A binder at this site on a STAS-like domain-containing protein, from an unclassified Flavobacterium, had to meet three kinds of chemistry at once: exposed hydrophobic side chains on a loop, a lysine-rich helix beside them, and a polar stretch of threonine, histidine and serine. The binder was a nanobody, numbered here sequentially along its chain rather than by an antibody scheme. Every structure and every effect on binding below was computed, not measured.

Target: MVTKNILLVEFNEILFSRKLAEKVFKEKIETELNDKNITLCFDFSGVLTITHSFADEFFKILFLNIGCDNIKEKTTFKNYSDFNKKVLITAMKNNKNIC

Starting nanobody: QVQLQESGGGLVQAGGSLRLSCAASGTILSEALMGWYRQAPGKEREFVAAIASDGSTNYADSVKGRFTISRDNAKNTVYLQMNSLKPEDTAVYYCAVLQFDPETGDIKHYWGQGTQVTVSS

Here is the predicted structure of the unmutated complex.
């Protein structure tokens, strides 16, 4: 099991827009989904803020493509601020019903 | 194209207040991020505050509790209320708009010309 670190600040220091969430998925996530030996770590180091629209789309795409049962085994999250944690948790809860 | 016009800068005593305004015109996308950066002499431009179209805000640690960002989407205008000003807040304040360009896949950064804020002791 190998962890791939995805440094989100490489896209922008402010994570906004549903279209940016789509870009993150296409560039860093999509190619790794079928490799059962890879776990994805989303690293928020250097990210100043995350908008609700980005977080909502990010988790929507993630749940649709990984499946809700596999999220805990396939993904981890680190280095988010307390404020950004609340945004991420809200978006995760809101999108869990897709399952 | 996006054009930005800042106003409201000036000279103020320490402990005082100023309200900056930035009117944005041109093609403003629905998920555009609006914000403020500042640059003091001899320093790099630094983040101050941002507000997203969904109302989400964030602030640099140095200004939390003293500055408040807001926006009027009908006017495409962003405001920065600056209270309890310190000499360290002296800088040129730049309005910024960030938009995702769907044709290139890039984030476009638009900047105003800046407005001077000077806080005397």
């Amino acid at each position: 099991m190998v962890t791939k670190n995805i440094l989100l600040v490489e896209f922008n220091e402010i994570l906004f827009s549903r279209k940016l969430a789509e870009k993150v998925f296409k560039e860093k996530i999509e190619t790794e989904l079928n490799d059962k030996n890879i776990t994805l770590c989303f690293d928020f180091s250097g990210v100043l803020t995350i908008t609700h629209s980005f977080a909502d789309e990010f988790f929507k795409i993630l749940f649709l493509n990984i499946g809700c049962d596999n999220i805990k085994e396939k993904t981890t999250f680190k280095n988010y601020s307390d404020f950004n944690k609340k945004v991420l948790i809200t978006a995760m809860k809101n999108n869990k019903n897709i399952c | 194209q996006v054009q930005l016009q800042e106003s409201g800068g000036g000279l103020v005593q320490a402990g005082g207040s100023l309200r900056l305004s930035c009117a944005a015109s041109g093609t403003i996308l629905s998920e555009a991020l609006m914000g403020w950066y500042r640059q003091a002499p001899g320093k790099e431009r630094e983040f101050v505050a941002a507000i997203a179209s969904d109302g989400s805000t964030n602030y640099a640690d140095s200004v939390k509790g003293r500055f408040t960002i807001s926006r009027d989407n009908a006017k495409n205008t962003v405001y920065l209320q600056m209270n309890s000003l310190k000499p360290e807040d002296t800088a040129v304040y730049y309005c910024a708009v960030l938009q995702f360009d769907p044709e290139t896949g890039d984030i476009k950064h638009y900047w105003g010309q800046g407005t001077q804020v000077t806080v005397s002791s």

At the start, the nanobody's L33, L98 and I107 gathered around target F16, and its framework F47 lay against I14. CDR1 reached the target's S17 and R18, CDR2 ran along L48 to S53, and CDR3 crossed the helix bearing K19, L20 and K23. Each round altered the best design so far, the parent.

The first round paired F100→V with I107→V in CDR3, a predicted gain for binding. The phenylalanine had rested on target K19, L20 and K23, whereas V100 sat against F16 and K19. V107 kept the isoleucine's contacts with N12, F16 and L20. The nanobody's D106 gained a salt bridge to K23, while E31 lost one to R18 and G105 lost its backbone hydrogen bond to K23. Smaller side chains may have let the loop settle around F16, though neither swap was tested alone. This became the parent.

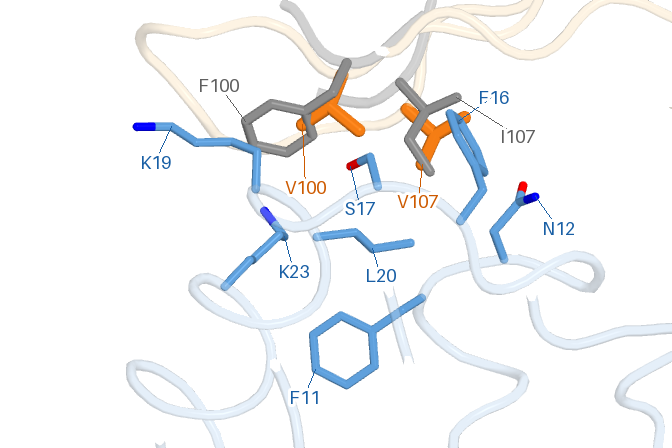
F100→V and I107→V near target N12, F16, K19, L20 and K23, with old side chains gray, new ones orange and target residues blue. Dashes in these pictures mark polar contacts in a single prediction; a bond that most other predictions lack is treated as absent in the text.

Combining E31→H in CDR1 with V100→I in CDR3 seemed to hurt predicted binding badly. In the parent, E31 had lain against target S17 and R18, hydrogen-bonding to the latter's backbone, and V100 had touched F16 and K19. The variant could not be placed on the target with confidence, so its contacts were unknown. Removing an acid near basic residues or crowding position 100 could each have contributed. The parent stayed.

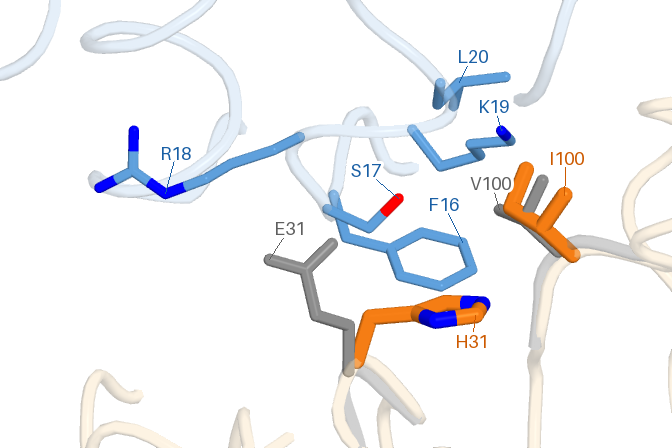
V100→I and E31→H, with the variant laid onto the earlier design's pose, near target F16, S17, R18, K19 and L20.

Against the target, A52→E in CDR2 made for a better binder in the prediction. Alanine had only leaned on target T51. Glutamate kept that contact and added hydrogen bonds to T51 and S53, suggesting that its carboxylate reached hydroxyls a methyl group could not satisfy. Nearby, the nanobody's N58 gained a hydrogen bond to the I50 backbone and D54 lost one to the S53 backbone, while G105 recovered its bond to K23. E52 was carried forward.

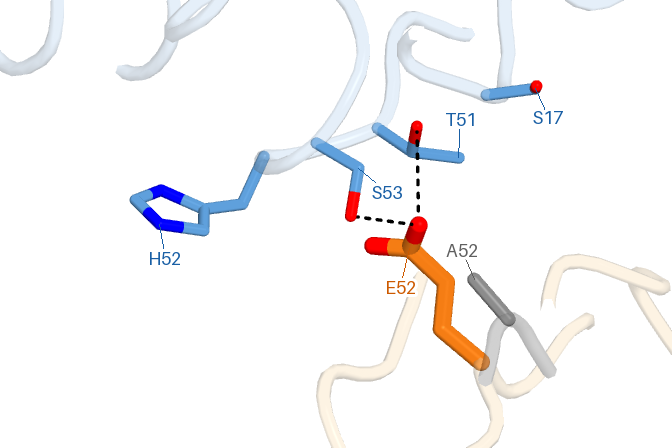
A52→E beside target S17, T51, H52 and S53.

If I had to sum up the predicted effect of T104→I with G105→D in a word, it would be neutral. In CDR3, T104 had only grazed target K23, and isoleucine found no lasting partner. D105 kept the backbone hydrogen bond to K23 but brought negative charge near target E27, and the nanobody's D106 lost its salt bridge. The new acid formed no salt bridge of its own, and neither swap was kept.

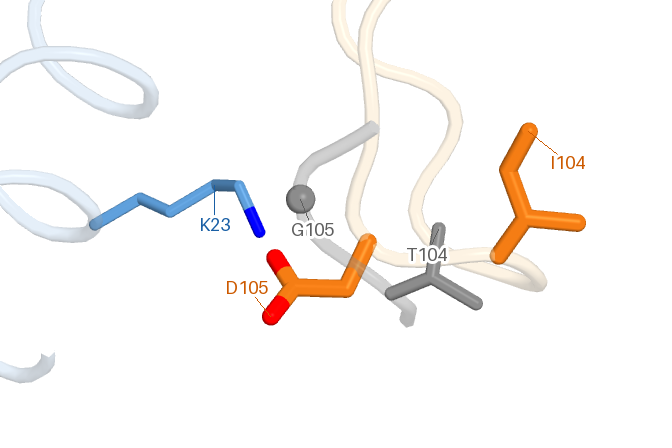
G105→D and T104→I near target K23.

V107→S with H109→S, both in CDR3, was a large loss for predicted binding. S109 preserved the histidine's hydrogen bond to target N12. S107 bonded to N12 and the F11 backbone and still touched F16, but gave up valine's packing on L20. The framework shifted too, with F47 leaving target I14. Hydrogen bonds were probably a poor exchange for hydrophobic cover here, although the second swap clouded the attribution. The pair was dropped.

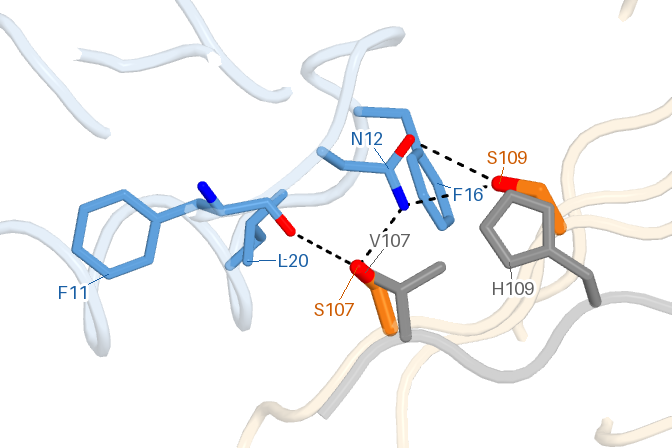
V107→S and H109→S near target F11, N12, F16 and L20.

Making E31→D in CDR1 together with G105→E in CDR3 seemed to help predicted binding. E31 had hydrogen-bonded to target S17 and the R18 backbone. The shorter D31 kept the S17 bond, lay against S17 and K19, and formed a salt bridge with K19. E105 retained glycine's backbone bond to K23, packed along that lysine and reached K26 for another salt bridge, which the earlier aspartate had not done. It still sat near the like charge of E27. Both acids thus found lysines, so I could not divide the credit, and both entered the parent.

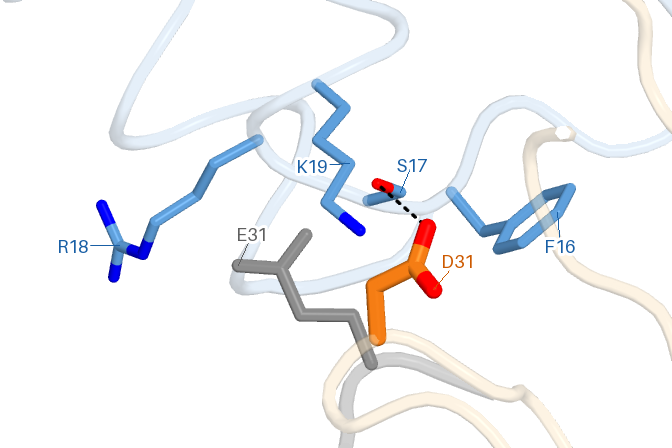
E31→D beside target F16, S17, R18 and K19.

A32→D in CDR1 with N58→Y in CDR2 made for an essentially unchanged binder in the model. Position 32 had no stable hold on the target as either residue. N58 had packed on target T49 and T51 and hydrogen-bonded to T49 and the I50 backbone. Tyrosine kept the packing, reached F83, and replaced those bonds with one to the H52 backbone. It looked like an even trade, and the parent was retained.

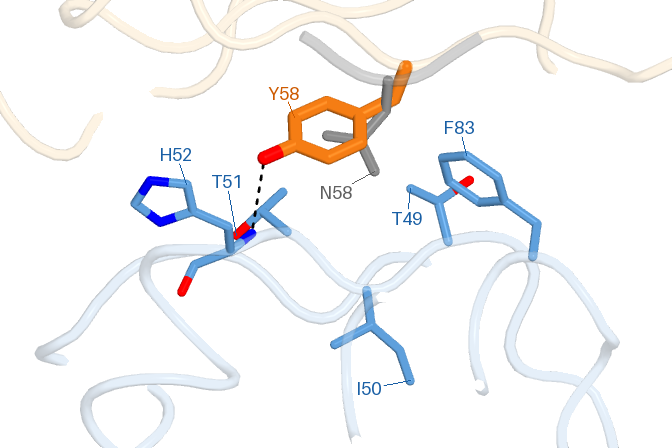
N58→Y among target T49, I50, T51, H52 and F83.

The prediction for L33→H in CDR1 was, in short, much worse. Leucine had spanned target F16 and T51, while histidine lay against I14 and F16. The nanobody's F47 lost I14, and N58 lost both its hydrogen bonds. A polar, rigid ring presumably suited this hydrophobic patch poorly and disturbed the neighbouring contacts. L33 stayed.

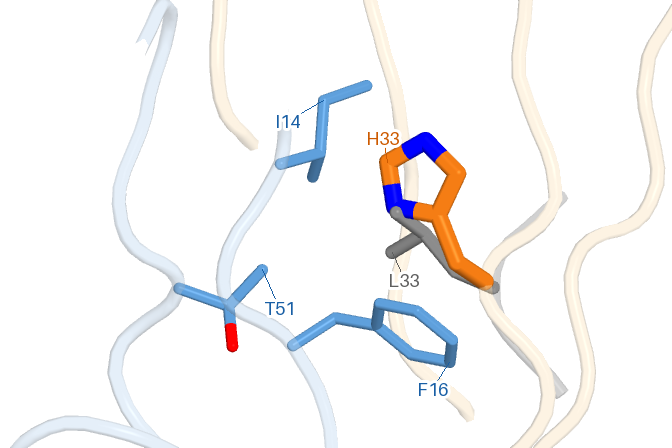
L33→H beside target I14, F16 and T51.

Q99→R in CDR3 was a heavy predicted loss for binding. Both side chains merely brushed target F16, but the nanobody's D31 lost its hydrogen bond and packing with S17. The contacts at 99 itself did not explain the drop. Added positive charge near a basic surface, or a displaced CDR1, might have been responsible. The swap was discarded.

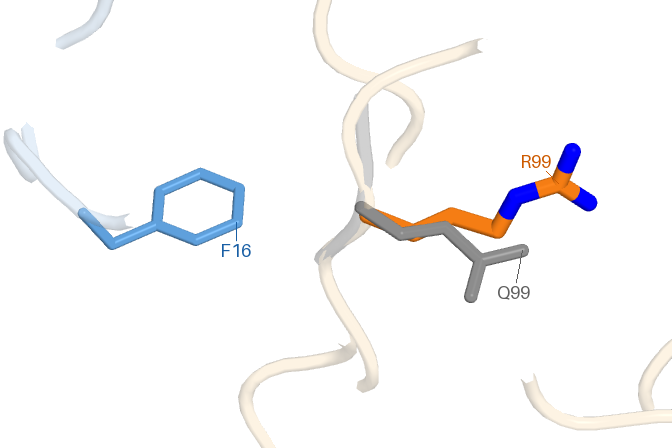
Q99→R near target F16.

Pairing T57→A with N58→Y in CDR2 seemed to do next to nothing to predicted binding. Neither residue at 57 engaged the target steadily. Y58 again exchanged asparagine's hydrogen bonds for one to the target's H52 backbone, and packed on T49, T51, H52 and F83. The nanobody's E52 lost its own bond to that backbone, so the two may have competed for it. The parent stood.

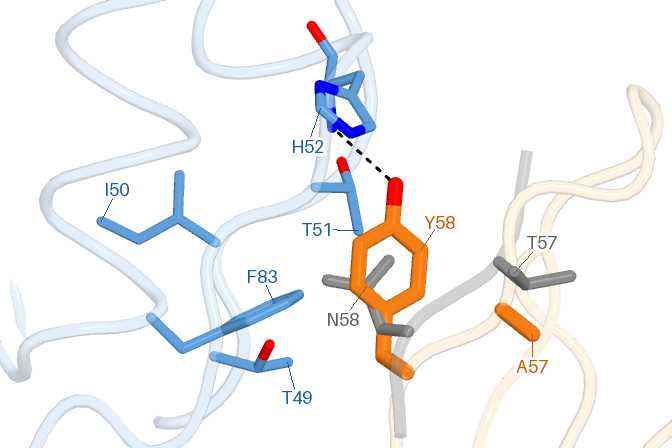
N58→Y and T57→A near target T49, I50, T51, H52 and F83.

N58→Y in CDR2 combined with Q99→R in CDR3 made for a far worse binder by prediction. Y58 packed on target T49 and T51 and bonded to the H52 backbone, while R99 again only skimmed F16. The nanobody's D31 lost its packing on S17, and E52 its bonds to the H52 and S53 backbone. With tyrosine tolerated twice and arginine damaging alone, R99 was the likelier cause. Neither was kept.

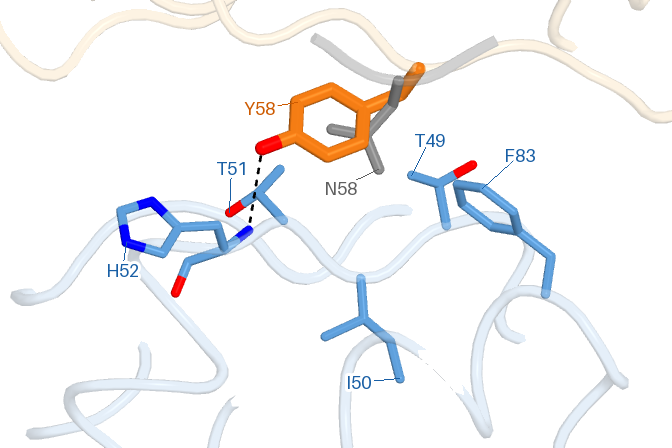
N58→Y with target T49, I50, T51, H52 and F83.

I would sum up L98→V in CDR3 as far worse for modelled binding. Valine still touched target I14 and F16, as leucine had, but the nanobody's D31 lost its hydrogen bond to S17 and its packing on S17 and K19. New framework contacts, including a salt bridge from D61 to target K86, did not compensate. The shorter side chain may have let the whole nanobody tilt. Leucine remained.

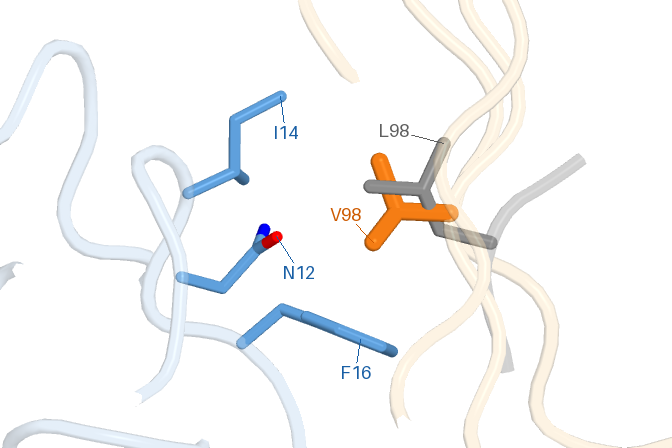
L98→V beside target N12, I14 and F16.

D31→E in CDR1 with V100→W in CDR3 was a severe loss for predicted binding. E31 only grazed target F16, S17 and K19, without aspartate's hydrogen bond or salt bridge. W100 left F16 for K19, L20 and K23, the same residues the original phenylalanine had touched. Glutamate at 31 had been compatible with earlier parents, so I suspected the bulky ring, but the two effects could not be separated. The parent was kept.

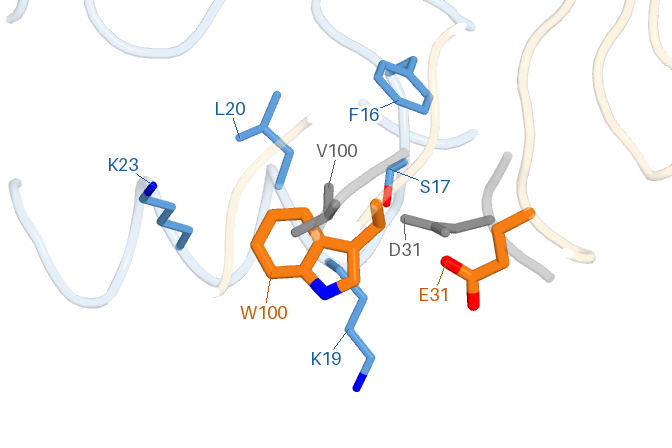
V100→W and D31→E near target F16, S17, K19, L20 and K23.

The Y59→W change in CDR2 seemed to leave predicted binding about where it was. Tyrosine had made only glancing contact with target F83, and tryptophan held none steadily. The nanobody's K64 also came away from F83, suggesting that this edge of the interface contributed little. The swap was not adopted.

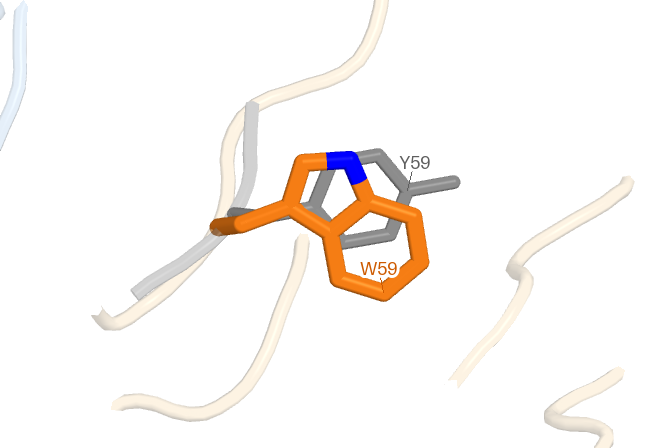
Y59→W, with no target residue close enough to be drawn.

Y59→M in CDR2 with V107→N in CDR3 made for a much poorer binder in the calculation. M59 brushed target F83 just as tyrosine had. N107 touched N12 and bonded to the F11 backbone but lost valine's packing on F16 and L20, and both D31 and F47 of the nanobody lost contacts. Given the tolerance at 59 and the earlier serine result, polarity at 107 was the probable cause. Both swaps were dropped.

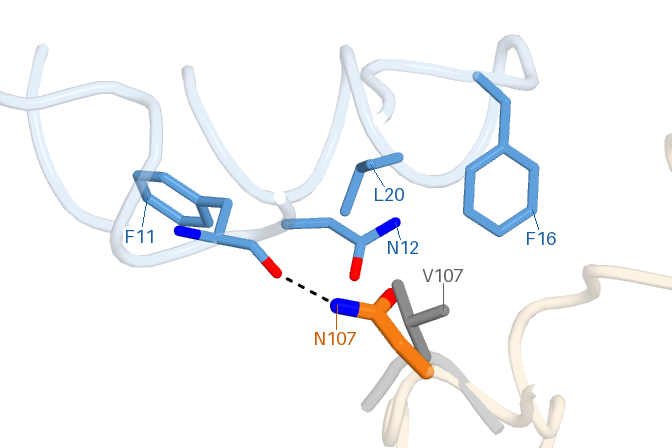
V107→N beside target F11, N12, F16 and L20.

In a word, T57→A in CDR2 with P102→D in CDR3 was neutral in the prediction. Position 57 again had no steady partner. Proline had made no lasting contact either, whereas D102 formed a salt bridge with target K19, and the nanobody's V100 backbone gained a hydrogen bond to that lysine. K19 already had D31 in the parent, so a second acid may have added little. The parent stayed.

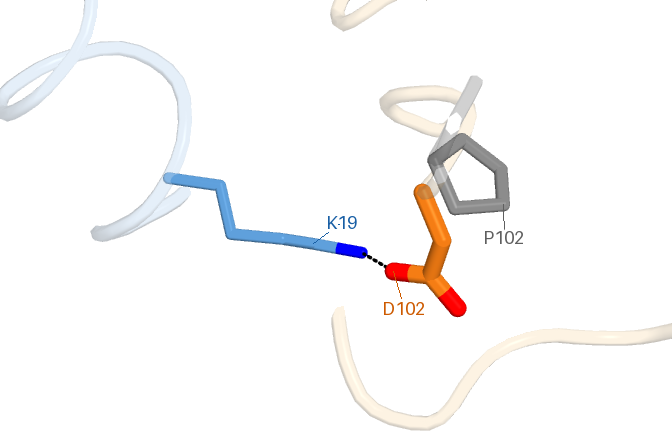
P102→D near target K19.

S56→L in CDR2 was a large predicted loss for binding. Serine had scarcely reached target H52, and leucine packed against it, while the nanobody's N58 lost contact with T51. Those changes hardly accounted for so large a drop, though extra bulk might have strained the fit along this polar stretch. Serine was retained.

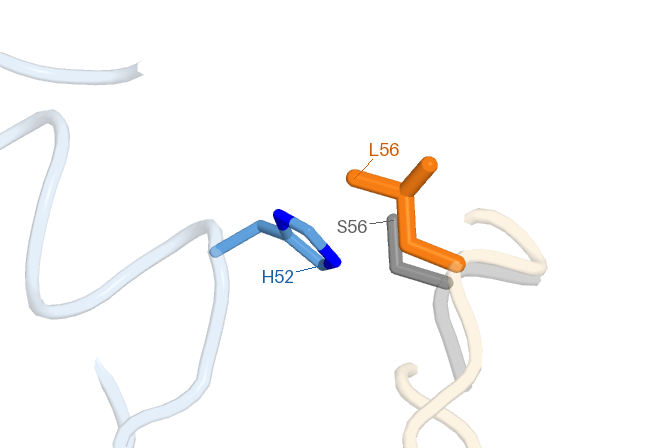
S56→L beside target H52.

The best design overall was therefore the parent from the sixth round, carrying E31→D, A52→E, F100→V, G105→E and I107→V. It was predicted to bind far better than the start, with a confidently modelled interface.

Final nanobody: QVQLQESGGGLVQAGGSLRLSCAASGTILSDALMGWYRQAPGKEREFVAAIESDGSTNYADSVKGRFTISRDNAKNTVYLQMNSLKPEDTAVYYCAVLQVDPETEDVKHYWGQGTQVTVSS

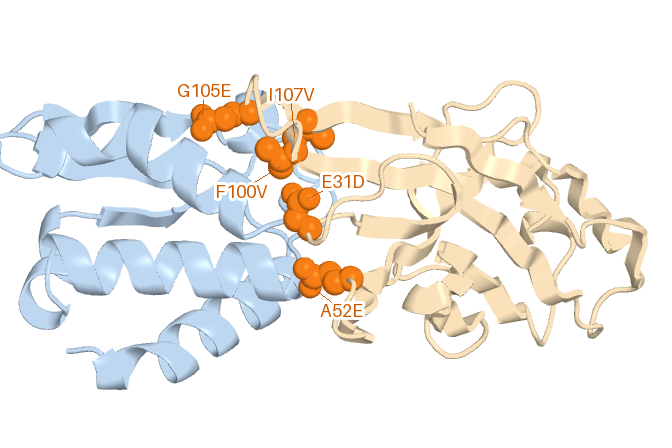
The whole final complex, with the target pale blue, the binder pale orange and the side chains that differ from the start as orange spheres.

For this target, the predictions favored a closely fitted hydrophobic centre over I14, F16 and L20. The nanobody supplied it with leucines at 33 and 98, valines at 100 and 107, and framework Y37 and F47 against I14. Around that centre they favored acids with the right reach: D31 for target S17 and K19, E105 and D106 for K23 and K26, and E52 for T51 and S53. The clearest single gain came from E52. Position 58 accepted asparagine or tyrosine, and the swaps tried at 32, 57, 102 and 104, like tryptophan at 59, appeared to matter little.

The predictions argued against histidine at 33, a shorter side chain at 98, arginine at 99 and leucine at 56, each tested alone. From paired swaps, and so less certainly, they also disfavored polar residues at 107 and anything larger than valine at 100. An extra hydrogen bond or salt bridge did not by itself raise predicted binding, and the improved designs all kept F16 covered by aliphatic side chains.